Side-chain substitutions in a nanobody against a phasin domain protein

The target is a phasin domain-containing protein from Chlorogloeopsis, possibly one domain of it: MHKISNQSIQQSIQHSLLAQKHGDLVFTCGKSLQKHENQTIQEYGSFIEEYSQIIQQYAQESLMYSQLLIYAQNSTMIYSKAVEAHAKAAKAYGMAMRMYKQVVEMIIKGV

The starting nanobody, numbered sequentially like the target, is: QVQLVESGGGLVQPGRSLRLSCAASGYDLEFARPAWYRQAPGKQRELVASISITGSTNYADSVKGRFTISRDNGKNTVYLQMNSLKPEDTAVYYCNVGPRDYWGQGTQVTVSS

Backbone model:
Amino acid sequence: MHKISNQSIQQSIQHSLLAQKHGDLVFTCGKSLQKHENQTIQEYGSFIEEYSQIIQQYAQESLMYSQLLIYAQNSTMIYSKAVEAHAKAAKAYGMAMRMYKQVVEMIIKGV
Amino acid sequence: QVQLVESGGGLVQPGRSLRLSCAASGYDLEFARPAWYRQAPGKQRELVASISITGSTNYADSVKGRFTISRDNGKNTVYLQMNSLKPEDTAVYYCNVGPRDYWGQGTQVTVSS
């Protein structure tokens, strides 16, 4: 039987809160691109904004499970769910930021 | 590196069903906006159905209630279940995954007596 340390629970909460901030950043990036006059860039902006919704959903799920660990420190299932949700938020964030960088390159090159 | 392969098309009688599949590689459909389009001869390509990244579906009015788009993230595959087929549904059906303009090669659906 494995007990989850208080330090690990606090790290999980902090990672979840960071993922929420990443979602806010991606939302702002997507909205900014949607103001561009080029229709293709606007479509990338809409797509990036959808990534922000996914990041927020997984970040909130990760936070919920992380907070439940305060009351269930011996639950490896709850800890595993928190880690899995955070990993999905992080993956979505990475994909969104990679796409954003590609769109910025398109703008610089004069698409 | 991104490939979309449609399958499941064919010749069927009116009123019958078909299920189209679009298998993706090089792109994770869980983080995509997959869609089915169709193009009949002499007509413009039109949207049939789509799924947003968050899972919301959208359908053209002409297929609403008859067609269902779905996805299986484990198989990295998106589906179009086409029920109550009509001759007007005859077209080449294409899979697409959002603004990067990744398209499959298409699969022919022919609905005739």
């Amino acid at each position: 039987m494995h007990k989850i340390s208080n330090q690990s629970i606090q790290q999980s909460i902090q990672h979840s809160l960071l993922a929420q901030k990443h979602g806010d950043l991606v939302f702002t990036c997507g909205k900014s691109l949607q103001k561009h006059e080029n229709q293709t860039i606007q479509e990338y902006g809409s797509f990036i904004e959808e990534y922000s919704q996914i990041i927020q959903q997984y970040a909130q799920e990760s936070l919920m499970y992380s907070q439940l660990l305060i009351y269930a420190q011996n639950s490896t299932m709850i800890y595993s769910k928190a880690v899995e949700a955070h990993a999905k938020a992080a993956k979505a964030y990475g994909m969104a930021m990679r796409m954003y960088k590609q769109v910025v390159e398109m703008i610089i090159k004069g698409v | 590196q991104v490939q979309l392969v449609e399958s499941g098309g064919g010749l069927v009688q009116p009123g019958r069903s078909l299920r189209l599949s679009c298998a993706a590689s090089g792109y994770d459909l869980e983080f995509a906006r997959p869609a089915w389009y169709r193009q009949a001869p002499g007509k413009q390509r039109e949207l049939v159905a789509s799924i947003s990244i968050t899972g919301s579906t959208n359908y053209a009015d002409s297929v609403k209630g008859r067609f269902t788009i779905s996805r299986d993230n484990g198989k990295n595959t998106v589906y179009l279940q086409m029920n109550s087929l009509k001759p007007e549904d005859t077209a080449v059906y294409y899979c697409n995954v959002g603004p990067r303009d990744y398209w499959g090669q298409g699969t022919q659906v022919t609905v005739s007596s």

All structures and binding outcomes here are computed predictions, untested by experiment.

The starting sequence is the first working design. Taken alone, P to Y at position 99 is predicted to leave binding about as tight as before. In CDR3, the binder's P99 rests against the target's E43, Y44 and F47. Tyrosine instead lies against the target's M99 and hydrogen bonds to its Q102. The exchange appears roughly even, and proline stays.

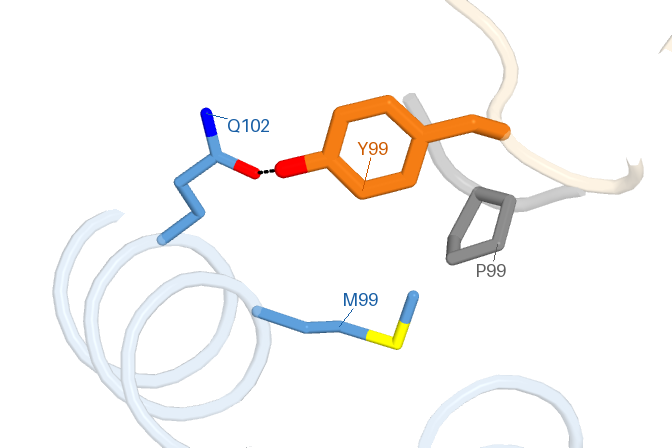
P to Y at position 99 beside the target's M99 and Q102, with the old binder laid onto the new pose, the old side chain gray, the new one orange and target residues blue. Throughout, dashed lines are the polar contacts of just the one model drawn; the text counts only contacts that most of the models share.

Predicted affinity following R to Q at position 33 turns out lower. This CDR1 arginine forms a salt bridge with the target's E50, hydrogen bonds to its S46 and lies along its F47. Glutamine is shorter and neutral, so it cannot form that bridge, a likely reason for the loss, though the variant has no reliable pose to inspect. Arginine is retained.

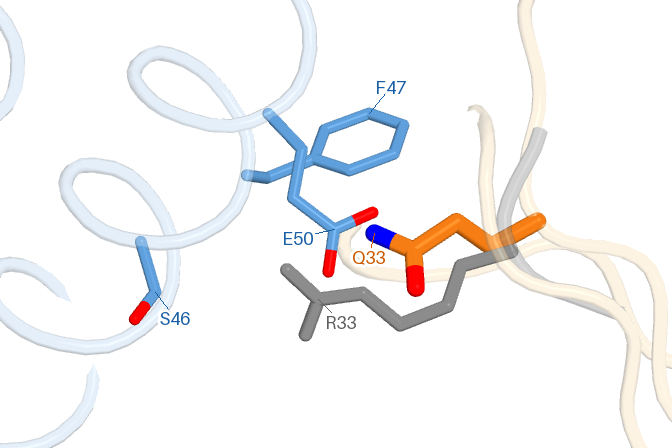
R to Q at position 33, with the target's S46, F47 and E50.

The next substitution is I to R at position 53, and the predicted outcome is a steep decline. The binder's I53, in CDR2, nestles among the target's F47, E50, Y51 and I54, while its backbone hydrogen bonds to E50. With arginine, the binder cannot be placed with confidence. This largely nonpolar patch probably suits a compact hydrocarbon better than a long, charged chain, and isoleucine remains.

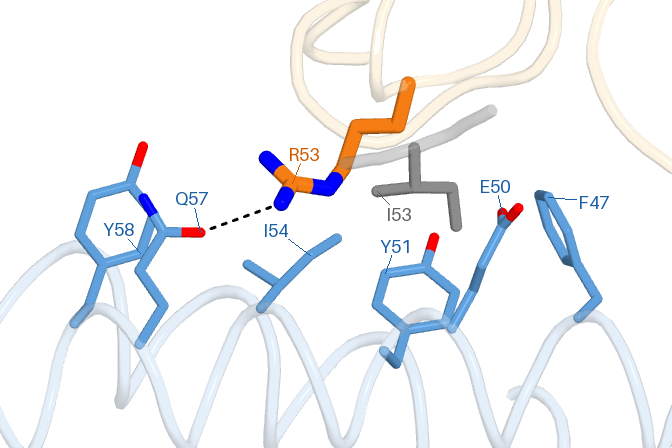
I to R at position 53, with the target's F47, E50, Y51, I54, Q57 and Y58.

Following T to P at position 54, the binder is predicted to bind much more strongly. Threonine touches the target's Q53 and I54, and proline keeps both while adding E50. Elsewhere, the binder's P99 gains contact with the target's M99. Because its ring restricts the backbone, proline may hold CDR2 in a shape that fits the target helix. This becomes the working design.

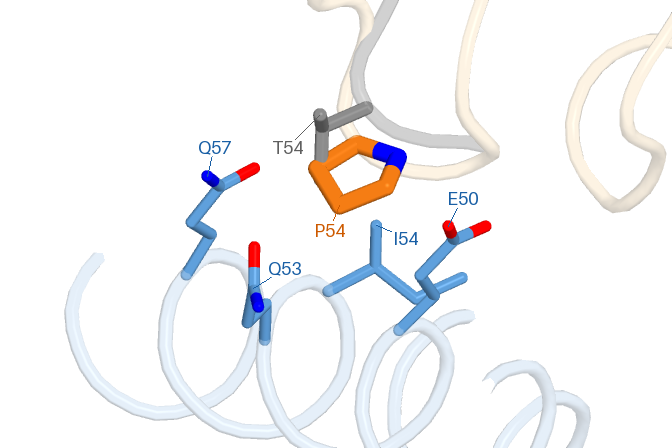
T to P at position 54, with the target's E50, Q53, I54 and Q57.

On its own, S to Y at position 52 is expected to make binding far less tight. The CDR2 serine only grazes the target's E50, whereas tyrosine presses against it. The added contact does not explain the loss, although a bulky ring might crowd a glutamate that the binder's R33 and I53 also use. Serine is kept.

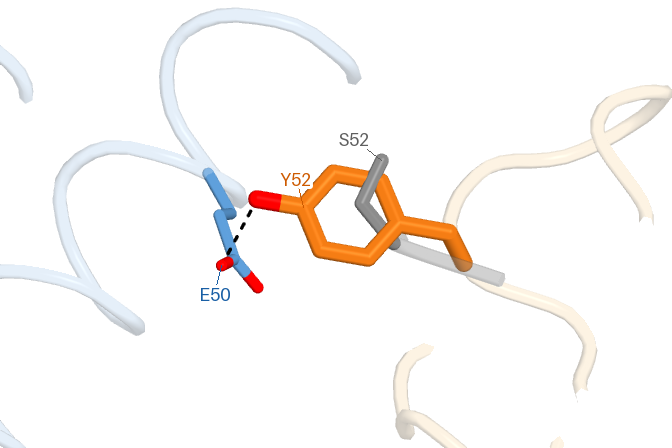
S to Y at position 52, with the target's E50.

Computed affinity following D to E at position 28 and A to Y at position 32 turns out higher. Both sit in CDR1. Glutamate preserves the salt bridge that aspartate makes with the target's K91. Tyrosine reaches the target's M95, where alanine has no lasting contact. Aromatic rings pair well with methionine, but the two substitutions are not separated, so neither can claim the gain. Both enter the working design.

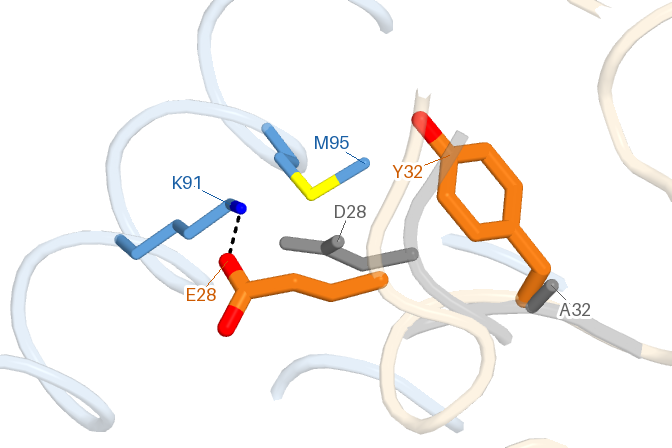
D to E at position 28 and A to Y at position 32, with the target's K91 and M95.

Another design combines E to D at position 28 with I to Y at position 53. The predicted outcome is a large decline, with no dependable pose. Aspartate already bridges to the target's K91 in the starting design, so suspicion falls more on tyrosine, which may be too broad for the space beside the target's E50, Y51 and I54. The pairing leaves this unproven, and neither is adopted.

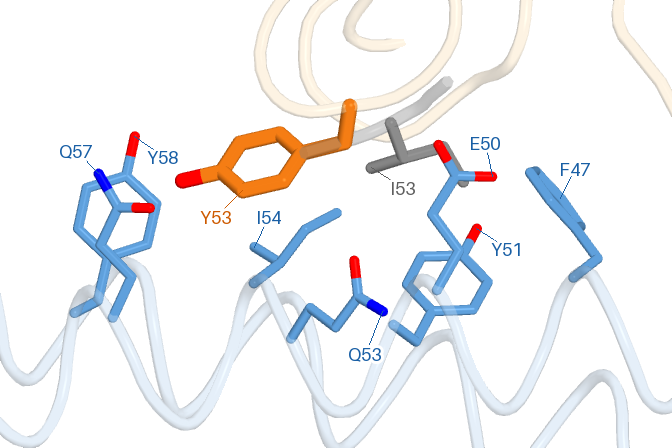
I to Y at position 53, with the target's F47, E50, Y51, Q53, I54, Q57 and Y58.

Following F to I at position 31, R to I at position 33 and P to R at position 54, modelled binding is far weaker. In CDR1, F31 spans the target's I54, K88, K91, A92 and M95, with a backbone hydrogen bond to its Y51. Isoleucine there keeps only K88. The binder's I33 finds nonpolar contacts but gives up the salt bridge to the target's E50, and its R54 merely brushes E50 and Q57. The binder shifts, bringing framework residues against the target's F47 and breaking the hydrogen bond from its own E30 to the target's Y58. The new contacts apparently cannot replace the old, and all three substitutions are dropped.

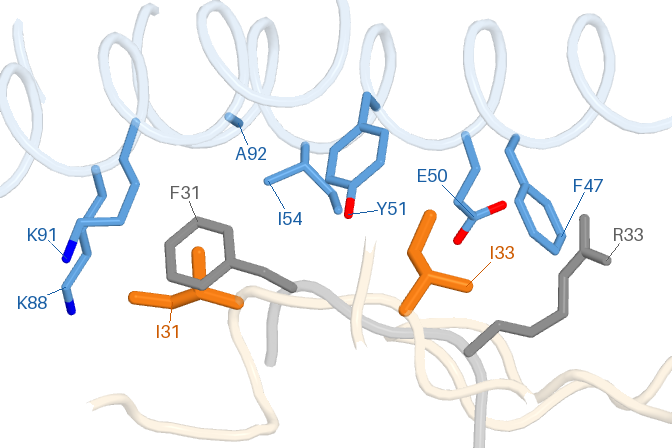
F to I at position 31 and R to I at position 33, with the target's F47, E50, Y51, I54, K88, K91 and A92.

The variant with only E to N at position 30 is predicted to bind far less tightly than the working design. This CDR1 glutamate hydrogen bonds to the target's Y58 and forms a salt bridge with its K88. Asparagine makes neither bond and just skims the target's I54 and Y58, while the binder's F31 also loses K88. Length and negative charge both seem useful here, so glutamate stays.

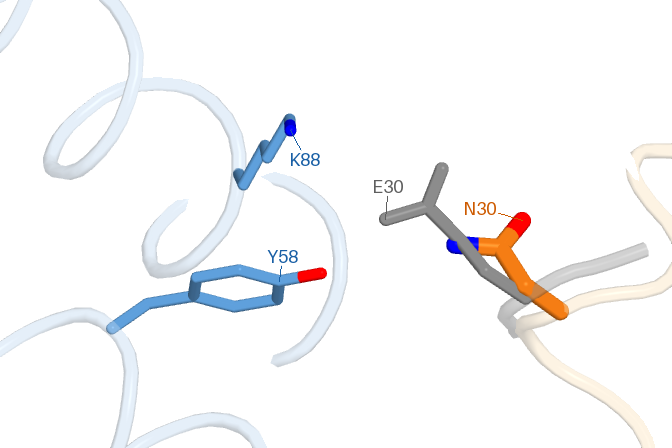
E to N at position 30, with the target's Y58 and K88.

Predicted affinity following R to K at position 33 and R to G at position 100 is essentially unchanged. Lysine loses the hydrogen bond to the target's S46 but keeps the F47 contact and the E50 salt bridge. Position 100, in CDR3, makes no persistent contact in either form. Set beside the glutamine result, this suggests that positive charge matters most at position 33, although the second substitution could mask a cost. The working design stands.

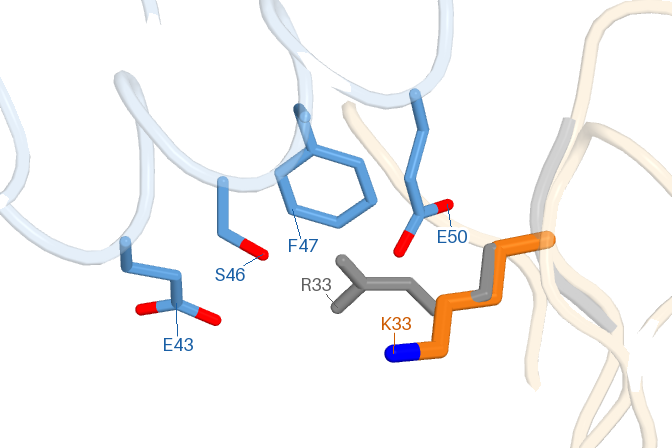
R to K at position 33, with the target's E43, S46, F47 and E50.

Three substitutions are made together: P to V at position 34, G to M at position 98 and R to G at position 100. The predicted outcome is an improvement. In CDR3, methionine settles against the target's F47, which glycine hardly reaches, and the binder's R33 makes closer contact with the target's E50. Positions 34 and 100 have no stable contact before or after. Covering the aromatic ring is a plausible source of the gain, but changes in loop shape could also contribute. All three are carried forward.

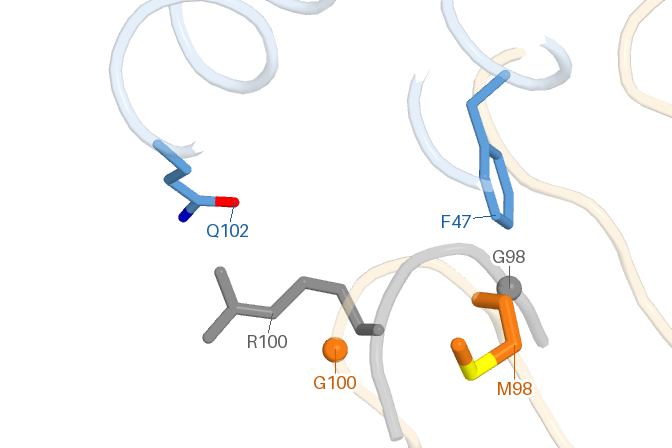
G to M at position 98 and R to G at position 100, with the target's F47 and Q102.

With E to D at position 28, I to W at position 53 and P to F at position 99, the binder is expected to bind much more weakly. The original residues engage the target's K91, its E50, Y51 and I54, and its F47 and M99, respectively, but the variant's pose is too uncertain to show what survives. Earlier designs accommodate aspartate at 28 and an aromatic ring at 99, which makes the bulky tryptophan the likeliest problem. None is kept.

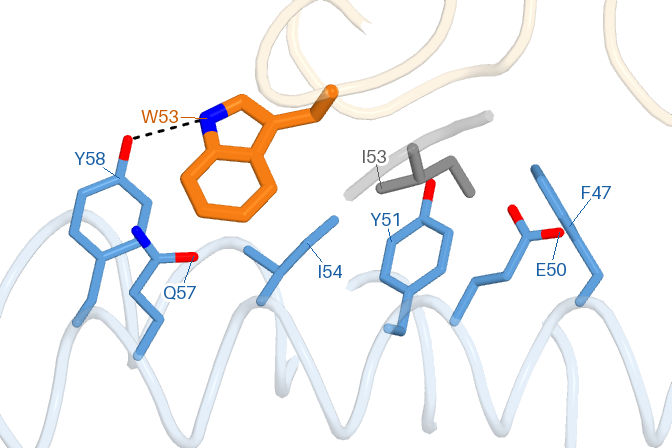
I to W at position 53, with the target's F47, E50, Y51, I54, Q57 and Y58.

Taken alone, P to Q at position 54 is predicted to loosen binding. Glutamine retains proline's contacts with the target's E50 and Q53, and adds hydrogen bonds to the backbone of E50 and to Q53. Such bonds may gain little when they replace bonds to water. Since threonine also trails proline, rigidity seems the more valuable property here, and proline remains.

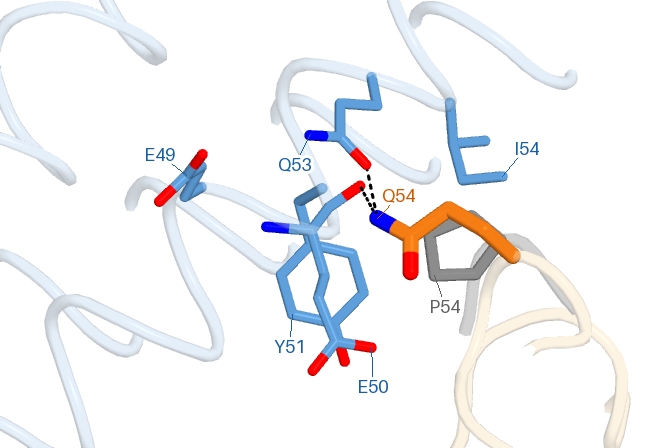
P to Q at position 54, with the target's E49, E50, Y51, Q53 and I54.

Modelled affinity following E to V at position 30, R to I at position 33 and I to L at position 53 turns out far lower, and no trustworthy pose emerges. Valine cannot reproduce the bonds to the target's Y58 and K88. Isoleucine lacks the charge with which R33 now bridges to both E43 and E50 of the target. These losses could suffice, so the design says little about leucine at 53. It is set aside.

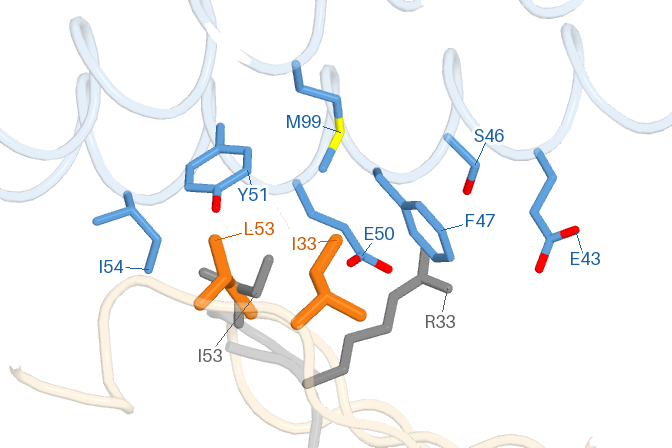
I to L at position 53 and R to I at position 33, with the target's E43, S46, F47, E50, Y51, I54 and M99.

The binder next receives R to Y at position 33, P to V at position 54 and P to A at position 99. The computed outcome is a sharp decline. Tyrosine keeps the target's F47 and hydrogen bonds to its E50, but cannot form salt bridges. Valine touches the same target residues as proline, while alanine loses hold of the target's F47 and M99. The binder's S52 gains a hydrogen bond to the target's E50 as its I53 loses one. Lost charge, rigidity and contact may all contribute, and the working design is unchanged.

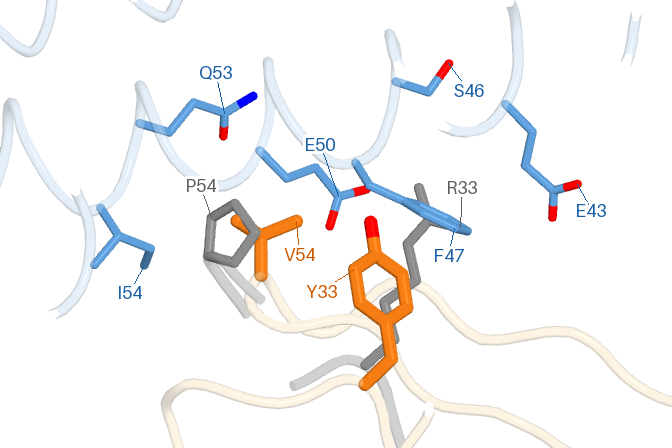
R to Y at position 33 and P to V at position 54, with the target's E43, S46, F47, E50, Q53 and I54.

Following Y to N at position 32 and I to W at position 53, predicted binding is much weaker, and the binder's placement is uncertain. Asparagine removes the ring that covers the target's M95, and tryptophan again puts bulk beside its E50, Y51 and I54. Either could be responsible, and neither is retained.

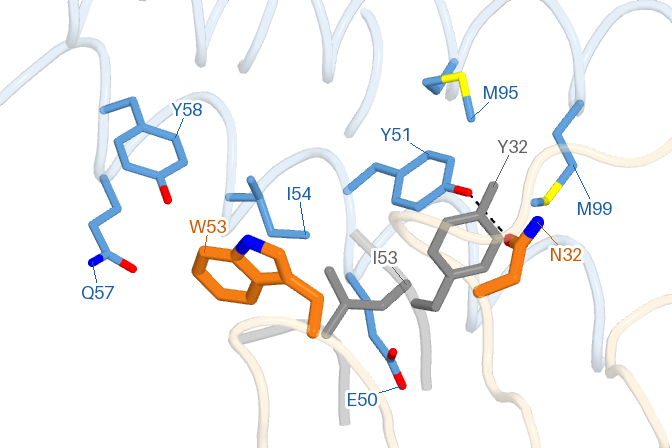
I to W at position 53 and Y to N at position 32, with the target's E50, Y51, I54, Q57, Y58, M95 and M99.

By itself, P to R at position 99 is expected to give less tight binding than the working design. Arginine keeps contact with the target's F47 and M99 and hydrogen bonds to its Q102. The binder's E28 gains a salt bridge to the target's K88, while its R33 fits less closely against E50. These contacts do not clearly explain the decline, though a charge may be costly on this nonpolar surface. Proline stays.

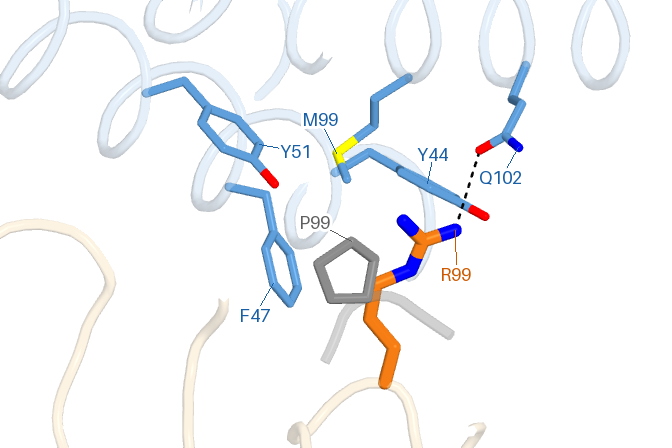
P to R at position 99, with the target's Y44, F47, Y51, M99 and Q102.

Predicted affinity following P to D at position 99 turns out lower. Aspartate loses the target's F47 and scarcely meets its M99. The binder's M98 also leaves F47, and its R33 fits less closely against the target's E50. With tyrosine tolerated earlier and both charges disfavored, this position seems to prefer an uncharged residue. Proline is again kept.

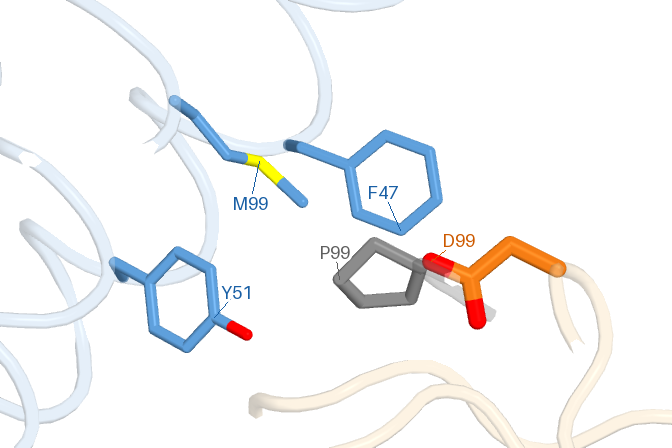
P to D at position 99, with the target's F47, Y51 and M99.

A further design has F to W at position 31, R to Y at position 33 and S to G at position 52. The predicted outcome is a large decline. Tryptophan keeps the backbone hydrogen bond to the target's Y51 but loses its I54 and M95. Tyrosine retains only the target's F47, and glycine, like serine, grazes its E50. The pose moves, and the binder's E30 parts from the target's Y58 and K88. New contacts from the binder's S56, M98 and P99 apparently fail to compensate, and the substitutions are discarded.

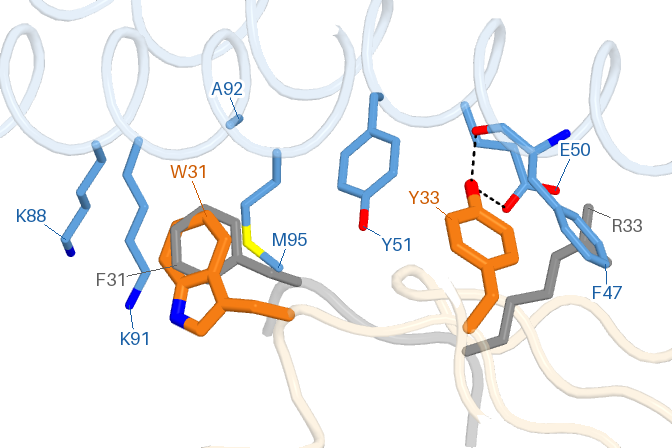
F to W at position 31 and R to Y at position 33, with the target's F47, E50, Y51, K88, K91, A92 and M95.

The best design overall carries E28, Y32, V34, P54, M98 and G100. It has a confidently modelled interface and is predicted to bind far more strongly than the starting nanobody. Its sequence is: QVQLVESGGGLVQPGRSLRLSCAASGYELEFYRVAWYRQAPGKQRELVASISIPGSTNYADSVKGRFTISRDNGKNTVYLQMNSLKPEDTAVYYCNVMPGDYWGQGTQVTVSS

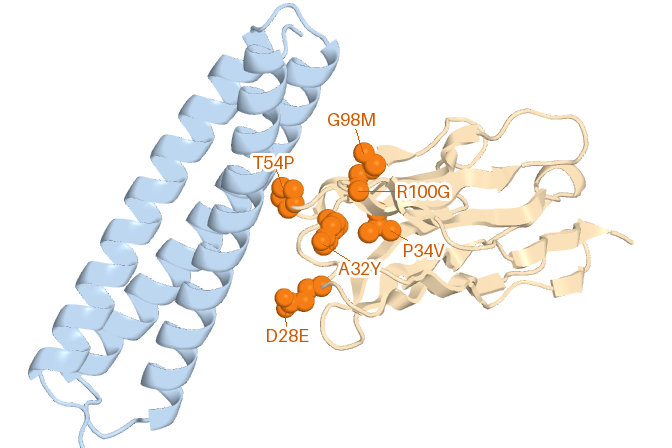
The whole final complex, with the target pale blue, the binder pale orange and side chains that differ from the start as orange spheres.

On this helical target, the predictions favor matched charges around a nonpolar center. CDR1 supplies the charges: glutamate at 30 for the target's K88 and Y58, an acidic residue at 28 for its K91, and arginine, or perhaps lysine, at 33 for its E50. Between these, phenylalanine at 31 lies across the target's I54, A92 and M95, and tyrosine at 32 adds cover for M95. In CDR2, the predictions favor a small residue at 52, isoleucine at 53 against the target's Y51 and I54, and proline at 54 against its E50 and Q53. In CDR3, methionine at 98 and proline at 99 together cover the target's F47 and M99. The support for F31, Y32 and M98 comes from their contacts and from combined substitutions, so it is less direct.

The predictions disfavor removing the charge at binder positions 30 or 33, adding one at 99, placing bulky side chains at 52 or 53, and giving up proline at 54. An extra contact or hydrogen bond is not enough by itself to raise predicted affinity.